# Heavy and light chain swaps on an antibody Fv against Metev_0115

Target, UPF0235 protein Metev_0115 from Methanosarcinaceae (possibly one domain of it): MSLEDAVRKSDNLVVIDISVTPNSKTINVPDNYNQWRNRIEVKLTQKAESGKANNQLIENFSEFFGVNKSSIKITSGEKSSQKSVSVKGLSYDDAVSILKSGLNDLNDL

Starting antibody Fv, heavy chain (VH) then light chain (VL): VH: QVQLVQSGSELKKPGASVKVSCKASGYTFRVYFLHWVRQAPGQGLEWMGWIRPATGYTTYADDFKGRFVFSLDTSVSTAYLQISSLKAEDTAVYYCARSHVKYRIFPYWGQGTLVTVSS VL: DIVMTQSPLSLPVTPGEPASISCKSSQSLLYGGYNENYLAWYLQKPGQSPQLLIYWASKRASGVPDRFSGSGSGTDFTLKISRVEAEDVGVYYCKQNLFRSAFGQGTKLEIK

Co-folded model of the target and the binder:
Amino acid sequence: MSLEDAVRKSDNLVVIDISVTPNSKTINVPDNYNQWRNRIEVKLTQKAESGKANNQLIENFSEFFGVNKSSIKITSGEKSSQKSVSVKGLSYDDAVSILKSGLNDLNDL
Amino acid sequence: QVQLVQSGSELKKPGASVKVSCKASGYTFRVYFLHWVRQAPGQGLEWMGWIRPATGYTTYADDFKGRFVFSLDTSVSTAYLQISSLKAEDTAVYYCARSHVKYRIFPYWGQGTLVTVSS
Amino acid sequence: DIVMTQSPLSLPVTPGEPASISCKSSQSLLYGGYNENYLAWYLQKPGQSPQLLIYWASKRASGVPDRFSGSGSGTDFTLKISRVEAEDVGVYYCKQNLFRSAFGQGTKLEIK
Repeated sequence: MSLEDAVRKSDNLVVIDISVTPNSKTINVPDNYNQWRNRIEVKLTQKAESGKANNQLIENFSEFFGVNKSSIKITSGEKSSQKSVSVKGLSYDDAVSILKSGLNDLNDL
Repeated sequence: QVQLVQSGSELKKPGASVKVSCKASGYTFRVYFLHWVRQAPGQGLEWMGWIRPATGYTTYADDFKGRFVFSLDTSVSTAYLQISSLKAEDTAVYYCARSHVKYRIFPYWGQGTLVTVSS
Repeated sequence: DIVMTQSPLSLPVTPGEPASISCKSSQSLLYGGYNENYLAWYLQKPGQSPQLLIYWASKRASGVPDRFSGSGSGTDFTLKISRVEAEDVGVYYCKQNLFRSAFGQGTKLEIK
């Protein structure tokens, strides 16, 4: 399993499978790739209640990919730590390349 | 070796348009943000906004909403700044710069393009 | 929007002496996805494009001499040059790098 397998093309969307750790000391979007779960790990500072963590997730992915917040939807697992997020207006290849760049800190200023 | 190479200087009359180009090389163009920065003669640096090559999405600083349009030709790894209805106060050097989403800093800049608007 | 205020705006220095430049932001820069101060310093030498000196308030960019150091957190930041050399002349800008960027007014460093 590799990062490419956590991302799917669906019609005019990409769908990204993630694992959210809420109530963290830091925001890390993305944080890591989890090979066993085949998911992009994400850390959020908001608690997993009343949609606050979900809103923080949407805002950070919007900034990370450079899309409108309206282009980001949680398509499954809205009340679960294991979620899927759709991104409109982004190709599969670009999504994978951008995620890889965001996870490779040391060589990519 | 990341490079941003801009088009040459322009001399324009008020009311005209100009299109400045910024050609990127040495990195994956679609992965990074591309920014525009203005510097009027004898003045400081002003951030104008960014464009995301992967999506075409743009953000403009408040003072640059209107006559300033960012665009791309990703097939040649090039960003454009178009300024319409040029005014004398648009006389400036215009820079492009690249940023990484995580660091959000500008380690790489174009050489600048002087646009002069005079009667 | 976040306003960046530099002082002094003009800084004449004798070669070999230290220099210090202040940058204050209207809001804390210790925000964002990586829990770092989103503050950078740039130098624009005469006739050149700006060049990155310091990022995340205190980290030197590659190739920047160790006589340059950055410090501060939240809203108050400082760039220090331990011993000014002739090649250090130019305009120094601080810049916040949160969602919507903004530069300070610049500090012109020149040799007395």

Everything here is computed: the structures and the outcomes come from a model's own scoring of the interface, and nothing has been measured. Numbering runs sequentially along each chain, so it is not Kabat numbering.

## The site on the target

The target offers two helical stretches, Gln56 to Phe65 and Asp94 to Asp108, flanked by loops at Lys25 to Pro30 and Gly66 to Asn68, with the C-terminal Leu109 at one edge. The surface mixes acids (Glu59, Glu63, Asp94, Asp105, Asp108) with greasy residues (Ile27, Phe64, Ile98, Leu109).

In the starting model the heavy chain does most of the work. Arg30 forms a salt bridge with target Asp94, Arg52 hydrogen-bonds to the backbone of Phe64 and Phe65, and Lys102 pairs with Asp105. The light chain adds a few contacts, including Asn35 against Thr26 and Phe99 against Glu63.

Each mutant below is compared with the parent, meaning the best design so far.

## CDR-L1, CDR-H2 and the base of CDR-H3

Light Y34D changes a CDR-L1 residue facing the target's 27–30 loop. The swap is predicted to be very harmful, and the parent stays. Tyr34 only brushes Ile27, Asn28, Val29, Pro30 and Gly102, yet with Asp34 the model no longer places the antibody with confidence. A likely reason is that a small, charged side chain replaces a broad aromatic one beside mostly uncharged residues.

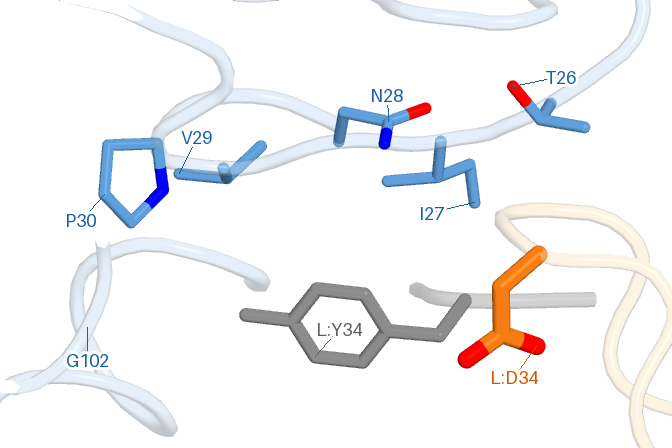
Close-up of light Y34D laid onto the parent's pose, with target Thr26, Ile27, Asn28, Val29, Pro30 and Gly102; the old side chain is gray, the new one orange and the target's residues blue. Dashes in these pictures mark polar contacts in a single prediction; the text follows the consensus of the predictions, so the two can differ.

The next mutant combines heavy Y57S in CDR-H2, heavy R104L in CDR-H3 and light G32M in CDR-L1. Together they are computed to be strongly unfavorable, so the parent is kept. Tyr57 lies against target Gly66, Val67 and Asn68 and hydrogen-bonds to Asn68; Arg104 has no steady contact, and Gly32 just grazes Ile27. The mutant has no reliable pose. Serine is probably too small to replace the tyrosine's contacts, but the three swaps cannot be separated.

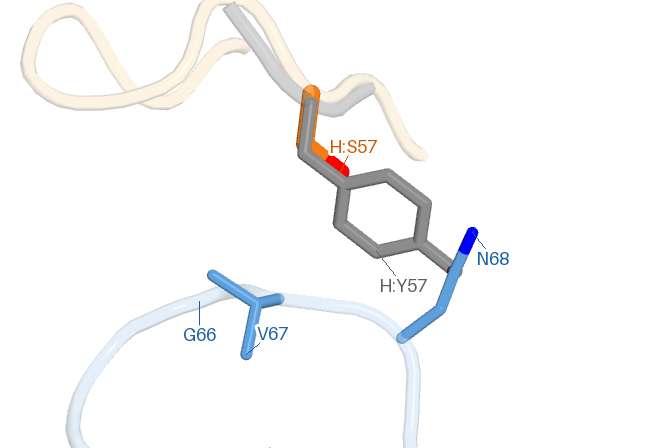
Close-up of heavy Y57S with target Gly66, Val67 and Asn68.

Heavy R98K sits at the start of CDR-H3. It is predicted to be harmless, neither gaining nor losing appreciably, and is not carried forward. Arg98 hydrogen-bonds to the backbone of target Leu109, while Lys98 makes no steady contact. Heavy Val31 gains Ile98 and light Tyr31 gains Ile27, but heavy Arg30 no longer lies against Asp94 and heavy Tyr32 loses its hydrogen bond to Asp108. Since lysine keeps the positive charge, the swap may simply be mild.

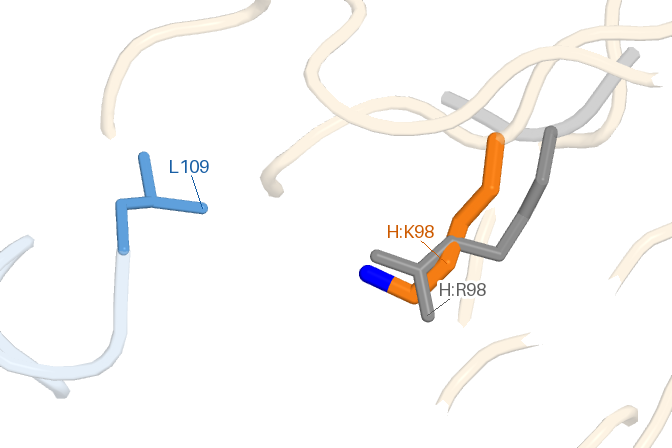
Close-up of heavy R98K with target Leu109.

Heavy F33M is a CDR-H1 swap near the target's Glu63 and Phe64. It is computed to be unfavorable, and the parent is unchanged. Phe33 makes only slight contact with those two residues, but the model loses its confident placement when methionine takes over. The loss of a flat aromatic ring may matter here, although the sparse contacts do not prove it.

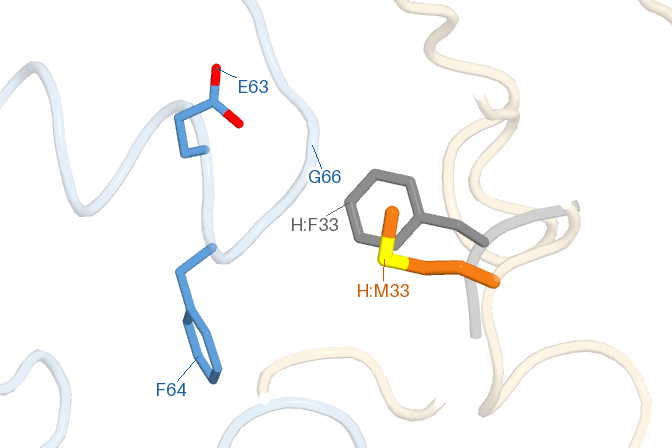
Close-up of heavy F33M with target Glu63, Phe64 and Gly66.

## CDR-L1 beside Thr26 and CDR-H3 over the helices

Light N35D trades an amide for an acid of nearly the same size in CDR-L1. This mutant is predicted to be very helpful and becomes the new parent. Both Asn35 and Asp35 rest against target Thr26, so the direct contact does not explain the size of the gain. Elsewhere, heavy Lys102 picks up a hydrogen bond to Asn28, and heavy Val31 and Trp50 gain contact with Ile98 and Gly66. Heavy Arg98 loses its bond to Leu109's backbone, heavy His100 its bond to Ser101, and heavy Val101 its contact with Phe64.

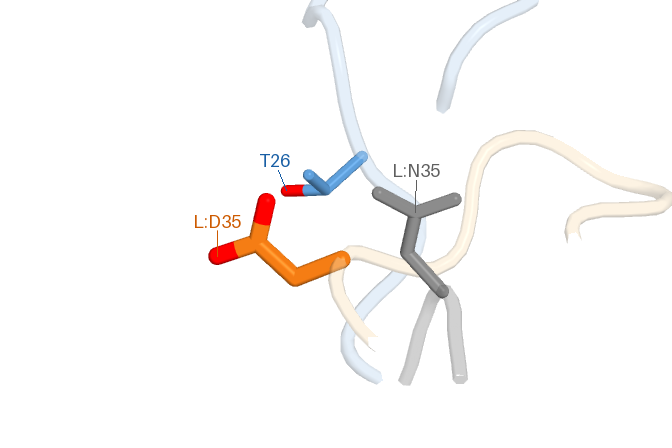
Close-up of light N35D with target Thr26.

Heavy Y108A removes a large side chain near the end of CDR-H3. The computed effect is neutral, and the swap is dropped. Tyr108 only skims target Leu109, and Ala108 has no steady contact. In the mutant, heavy Arg98 pairs with Asp108, Arg104 hydrogen-bonds to the backbone of Glu63, and Pro107 meets Leu109. With so little contact to lose, an even result is plausible.

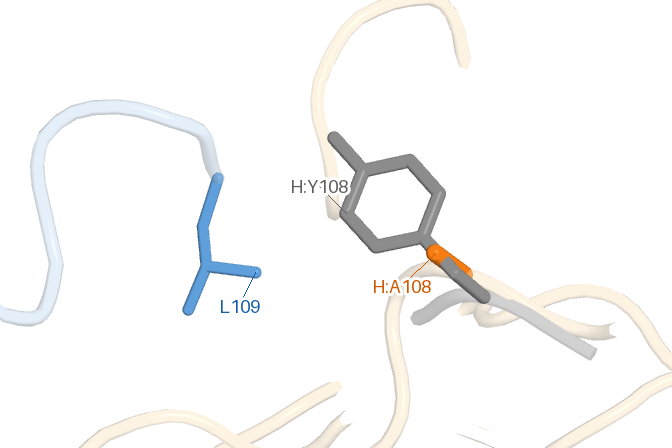
Close-up of heavy Y108A with target Leu109.

Another mutant brings together heavy F33N, heavy K102N and light G32R. The set is predicted to be very harmful, and the parent stays. Phe33 loses its contact with target Gly66. Lys102 has been hydrogen-bonding to Asn28 and to the backbone of Pro30 while lying against Phe64; Asn102 keeps Phe64 and reaches Gly102 instead, including its backbone. Light Arg32 makes only fleeting contact with Thr26, Ile27 and Asn28. Asparagine is shorter than lysine and uncharged, which may explain the lost reach to the 28–30 loop, but blame cannot be divided among the three.

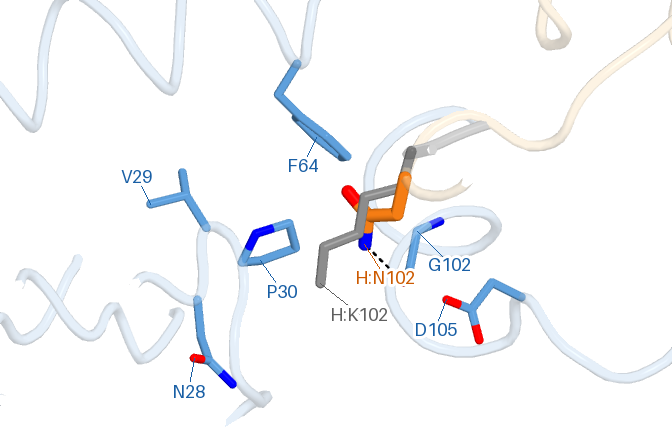
Close-up of heavy K102N with target Asn28, Val29, Pro30, Phe64, Gly102 and Asp105.

## CDR-H3 against Asp105, Asp108 and Leu109

Heavy H100T puts a smaller polar residue in the middle of the contact. It is computed to be favorable, and Thr100 is carried forward. His100 hydrogen-bonds to the backbone of target Asp108 and lies against Leu109; Thr100 keeps Leu109 and hydrogen-bonds to Asp105. Heavy Arg98 now forms a salt bridge with Asp108, and heavy Val101 touches Phe64 and Gly102. The smaller side chain may let its neighbors settle closer to the target.

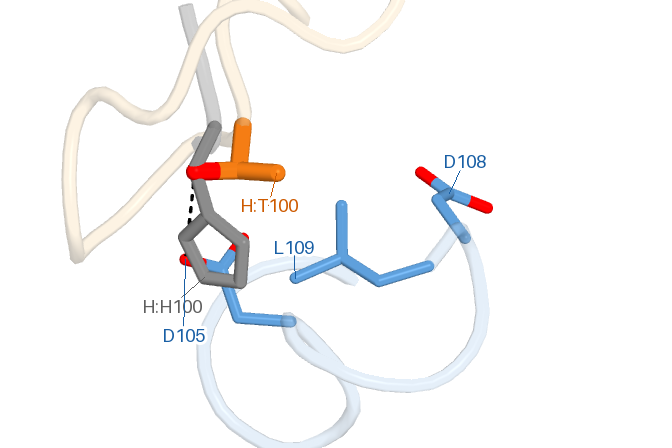
Close-up of heavy H100T with target Asp105, Asp108 and Leu109.

Next come heavy R30N, heavy K102Y and light G32L in one mutant. As a group they are predicted to be harmful, and the parent is retained. Arg30's salt bridge with target Asp94 becomes an ordinary hydrogen bond from Asn30. Tyr102 contacts Val29, Phe64 and Asp105 but gives up Lys102's hydrogen bonds to Asn28 and Pro30's backbone. Light Leu32 adds only glancing contact, while light Tyr31 loses Asn60 and light Phe99 loses Glu63. Removing two positive charges near acids is a reasonable suspect, though the bundle cannot confirm it.

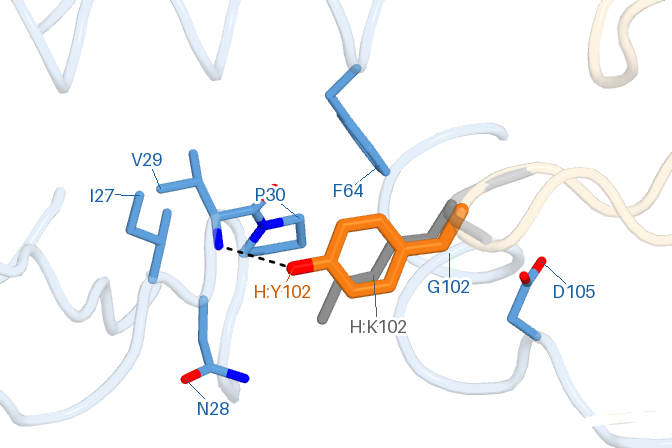
Close-up of heavy K102Y with target Ile27, Asn28, Val29, Pro30, Phe64, Gly102 and Asp105.

Heavy V101P and heavy I105L in CDR-H3 are paired with light A61K in CDR-L2. The combination is computed to be favorable, and all three swaps join the parent. Val101 touches target Phe64, Ser101 and Gly102; Pro101 touches Ser101 and Asp105. Leu105 keeps Ile105's contact with Leu109, and Lys61 lightly meets Asp108 and Leu109. Heavy Lys102 gains Pro30 and Gly102, whereas heavy Thr55 and Tyr57 lose Gly66, and Thr100 loses its hydrogen bond to Asp105. Lys61 does bring a positive charge near Asp108, but no single swap can be credited.

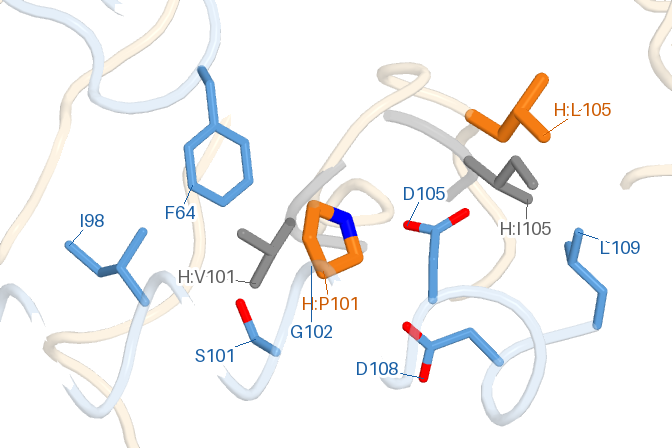
Close-up of heavy V101P and heavy I105L with target Phe64, Ile98, Ser101, Gly102, Asp105, Asp108 and Leu109.

The following mutant carries heavy Y103E, heavy Y108F and light Y31R. Overall it is predicted to be harmless but no better, so the parent remains. Tyr103 hydrogen-bonds to target Asn28 and lies against Asp105; Glu103 instead sets a like charge close to Asp105. Phe108 keeps Tyr108's contact with Asp108. Light Arg31 keeps Ile27 and Asn60 and adds a salt bridge with Glu63. The repulsion at Glu103 would be expected to cost something, and other changes may cover it, but the bundle cannot show which.

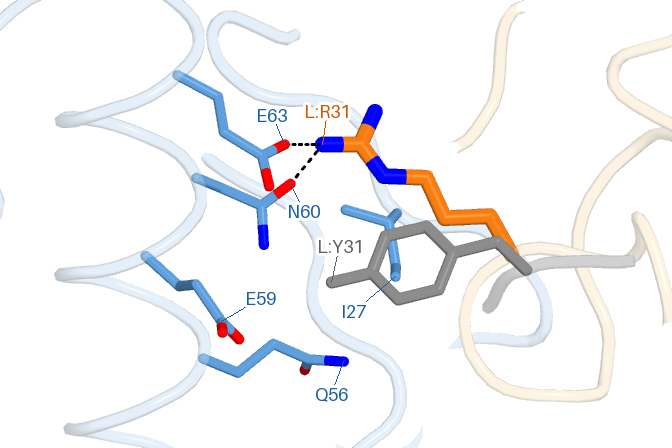
Close-up of light Y31R with target Ile27, Gln56, Glu59, Asn60 and Glu63.

Heavy T100D returns to the center of CDR-H3. It is computed to be strongly unfavorable, and Thr100 stays. Thr100 rests against target Asp108, while Asp100 has no steady contact. Heavy Pro101 moves from Asp105 to Phe64 and Ile98, and heavy Lys102 loses Pro30. The likely reason is charge: an acid here faces the target's own Asp105 and Asp108.

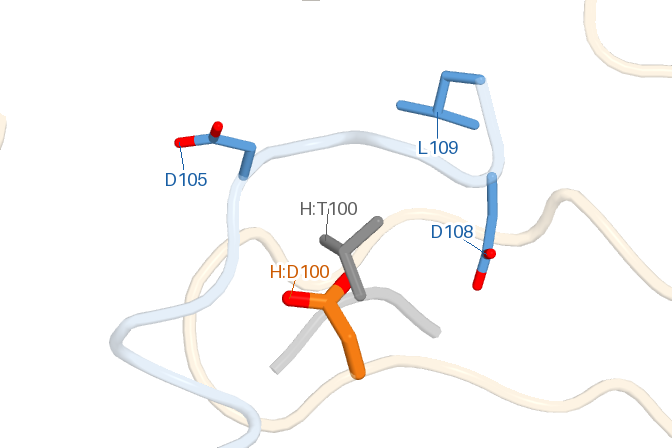
Close-up of heavy T100D with target Asp105, Asp108 and Leu109.

## CDR-L1, CDR-H2 and CDR-H1 around the rim

Heavy F106L, light Y31K and light E36D are made together. Their joint effect is predicted to be neutral, and none is adopted. Position 106 has no steady contact before or after. Light Lys31 retains target Ile27 and Asn60 and adds a salt bridge with Glu63, and Asp36 still rests against Thr26. The new salt bridge brings no clear predicted gain, perhaps because Tyr31 already makes good use of the spot.

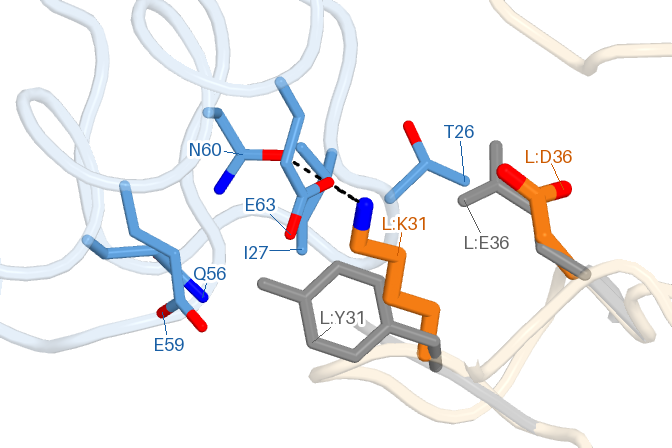
Close-up of light Y31K and light E36D with target Thr26, Ile27, Gln56, Glu59, Asn60 and Glu63.

Heavy R52L replaces a long, charged CDR-H2 side chain with a greasy one. The swap is computed to be unfavorable, and Arg52 is kept. Arg52 hydrogen-bonds to the backbone of target Phe64 and Phe65 and lies along Ile98; Leu52 just grazes Phe65. Heavy Lys102 also loses Pro30 and Gly102. Leucine's side chain cannot hydrogen-bond, which probably accounts for much of the loss.

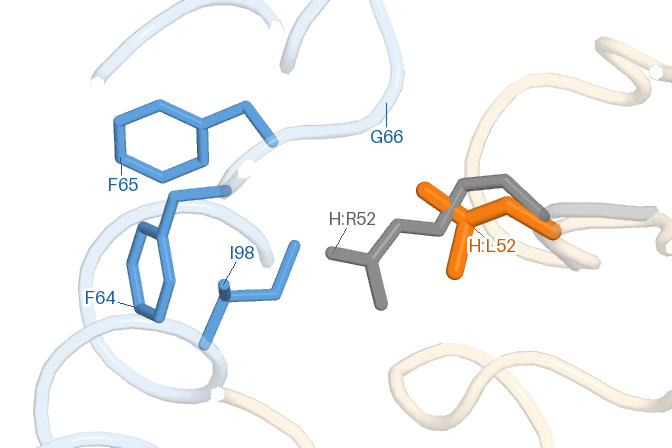
Close-up of heavy R52L with target Phe64, Phe65, Gly66 and Ile98.

Heavy V31T, heavy Y57F and light E36I form the next set. It is predicted to be harmless, with no real change, and the parent stands. Thr31 keeps target Ser97 and Ile98 and adds a hydrogen bond to Ser97. Phe57 trades Tyr57's contact with Val67 for light touches on Gly66 and Asn68, and Ile36 lets go of Thr26. Both heavy-chain swaps are close in size to the originals, which may be why so little shifts.

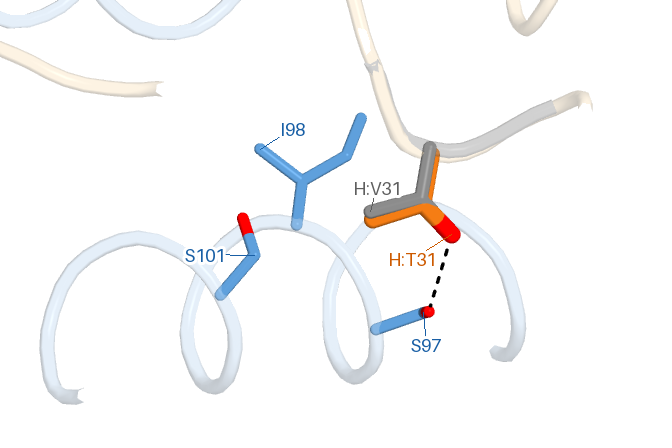
Close-up of heavy V31T with target Ser97, Ile98 and Ser101.

Light E36D is also made alone. It is computed to be neutral, so Glu36 remains. Both acids rest against target Thr26, and small gains appear elsewhere: heavy Lys102 meets Val29, while light Tyr31 and Phe99 reach Glu59. Asp keeps the charge and is only slightly shorter, which fits the flat result.

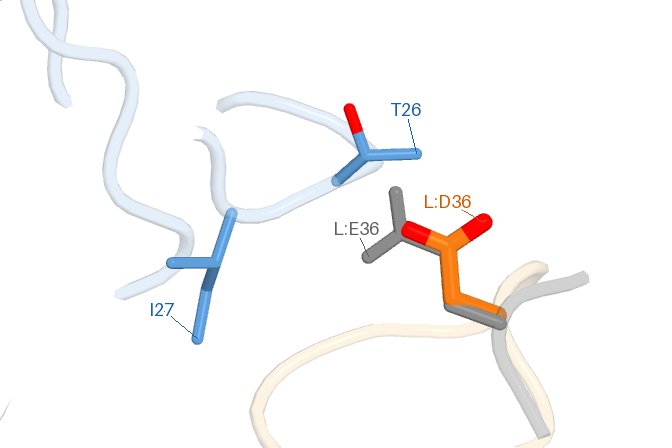
Close-up of light E36D with target Thr26 and Ile27.

## The best design

The best design is the parent carrying heavy H100T, V101P and I105L with light N35D and A61K. It is predicted to be far more favorable than the start, with a confidently modelled interface.

Final antibody Fv, heavy chain then light chain: VH: QVQLVQSGSELKKPGASVKVSCKASGYTFRVYFLHWVRQAPGQGLEWMGWIRPATGYTTYADDFKGRFVFSLDTSVSTAYLQISSLKAEDTAVYYCARSTPKYRLFPYWGQGTLVTVSS VL: DIVMTQSPLSLPVTPGEPASISCKSSQSLLYGGYDENYLAWYLQKPGQSPQLLIYWASKRKSGVPDRFSGSGSGTDFTLKISRVEAEDVGVYYCKQNLFRSAFGQGTKLEIK

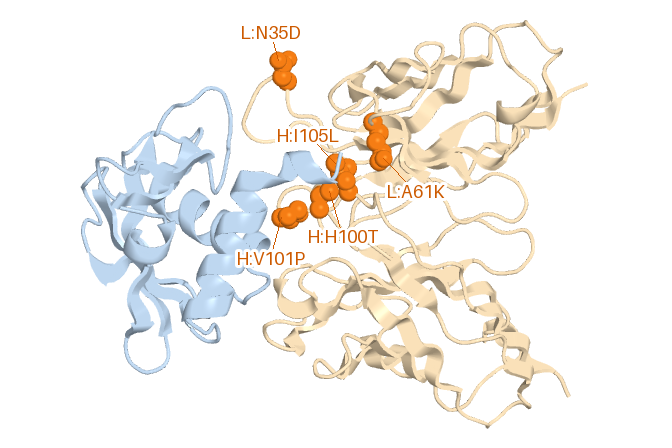
The whole final complex, with the target pale blue, the binder pale orange and the side chains that differ from the start shown as orange spheres.

## What this target wants from a binder

The predictions favor a heavy chain that brings positive, hydrogen-bonding side chains to an acidic site. Arg52 has the clearest support, through the backbone of target Phe64 and Phe65. Lys102, which links the 28–30 loop to Asp105, and Arg30, which faces Asp94, look valuable too, but they were replaced only in bundles.

At heavy position 100 the model prefers a small, polar, uncharged residue: threonine beats histidine, and aspartate beside Asp105 and Asp108 is strongly disfavored. An aromatic residue is favored at heavy 33 and probably at heavy 57, where phenylalanine is tolerated in a bundle and serine appears in a losing one.

On the light chain, Tyr34 and Asp35 are the residues to keep, even though the contacts do not explain Asp35's large benefit. Position 36 accepts either acid, and position 31 tolerates tyrosine, arginine or lysine in the combinations tried. Replacements of light Gly32 appear only in losing bundles, so caution there is sensible but unproven.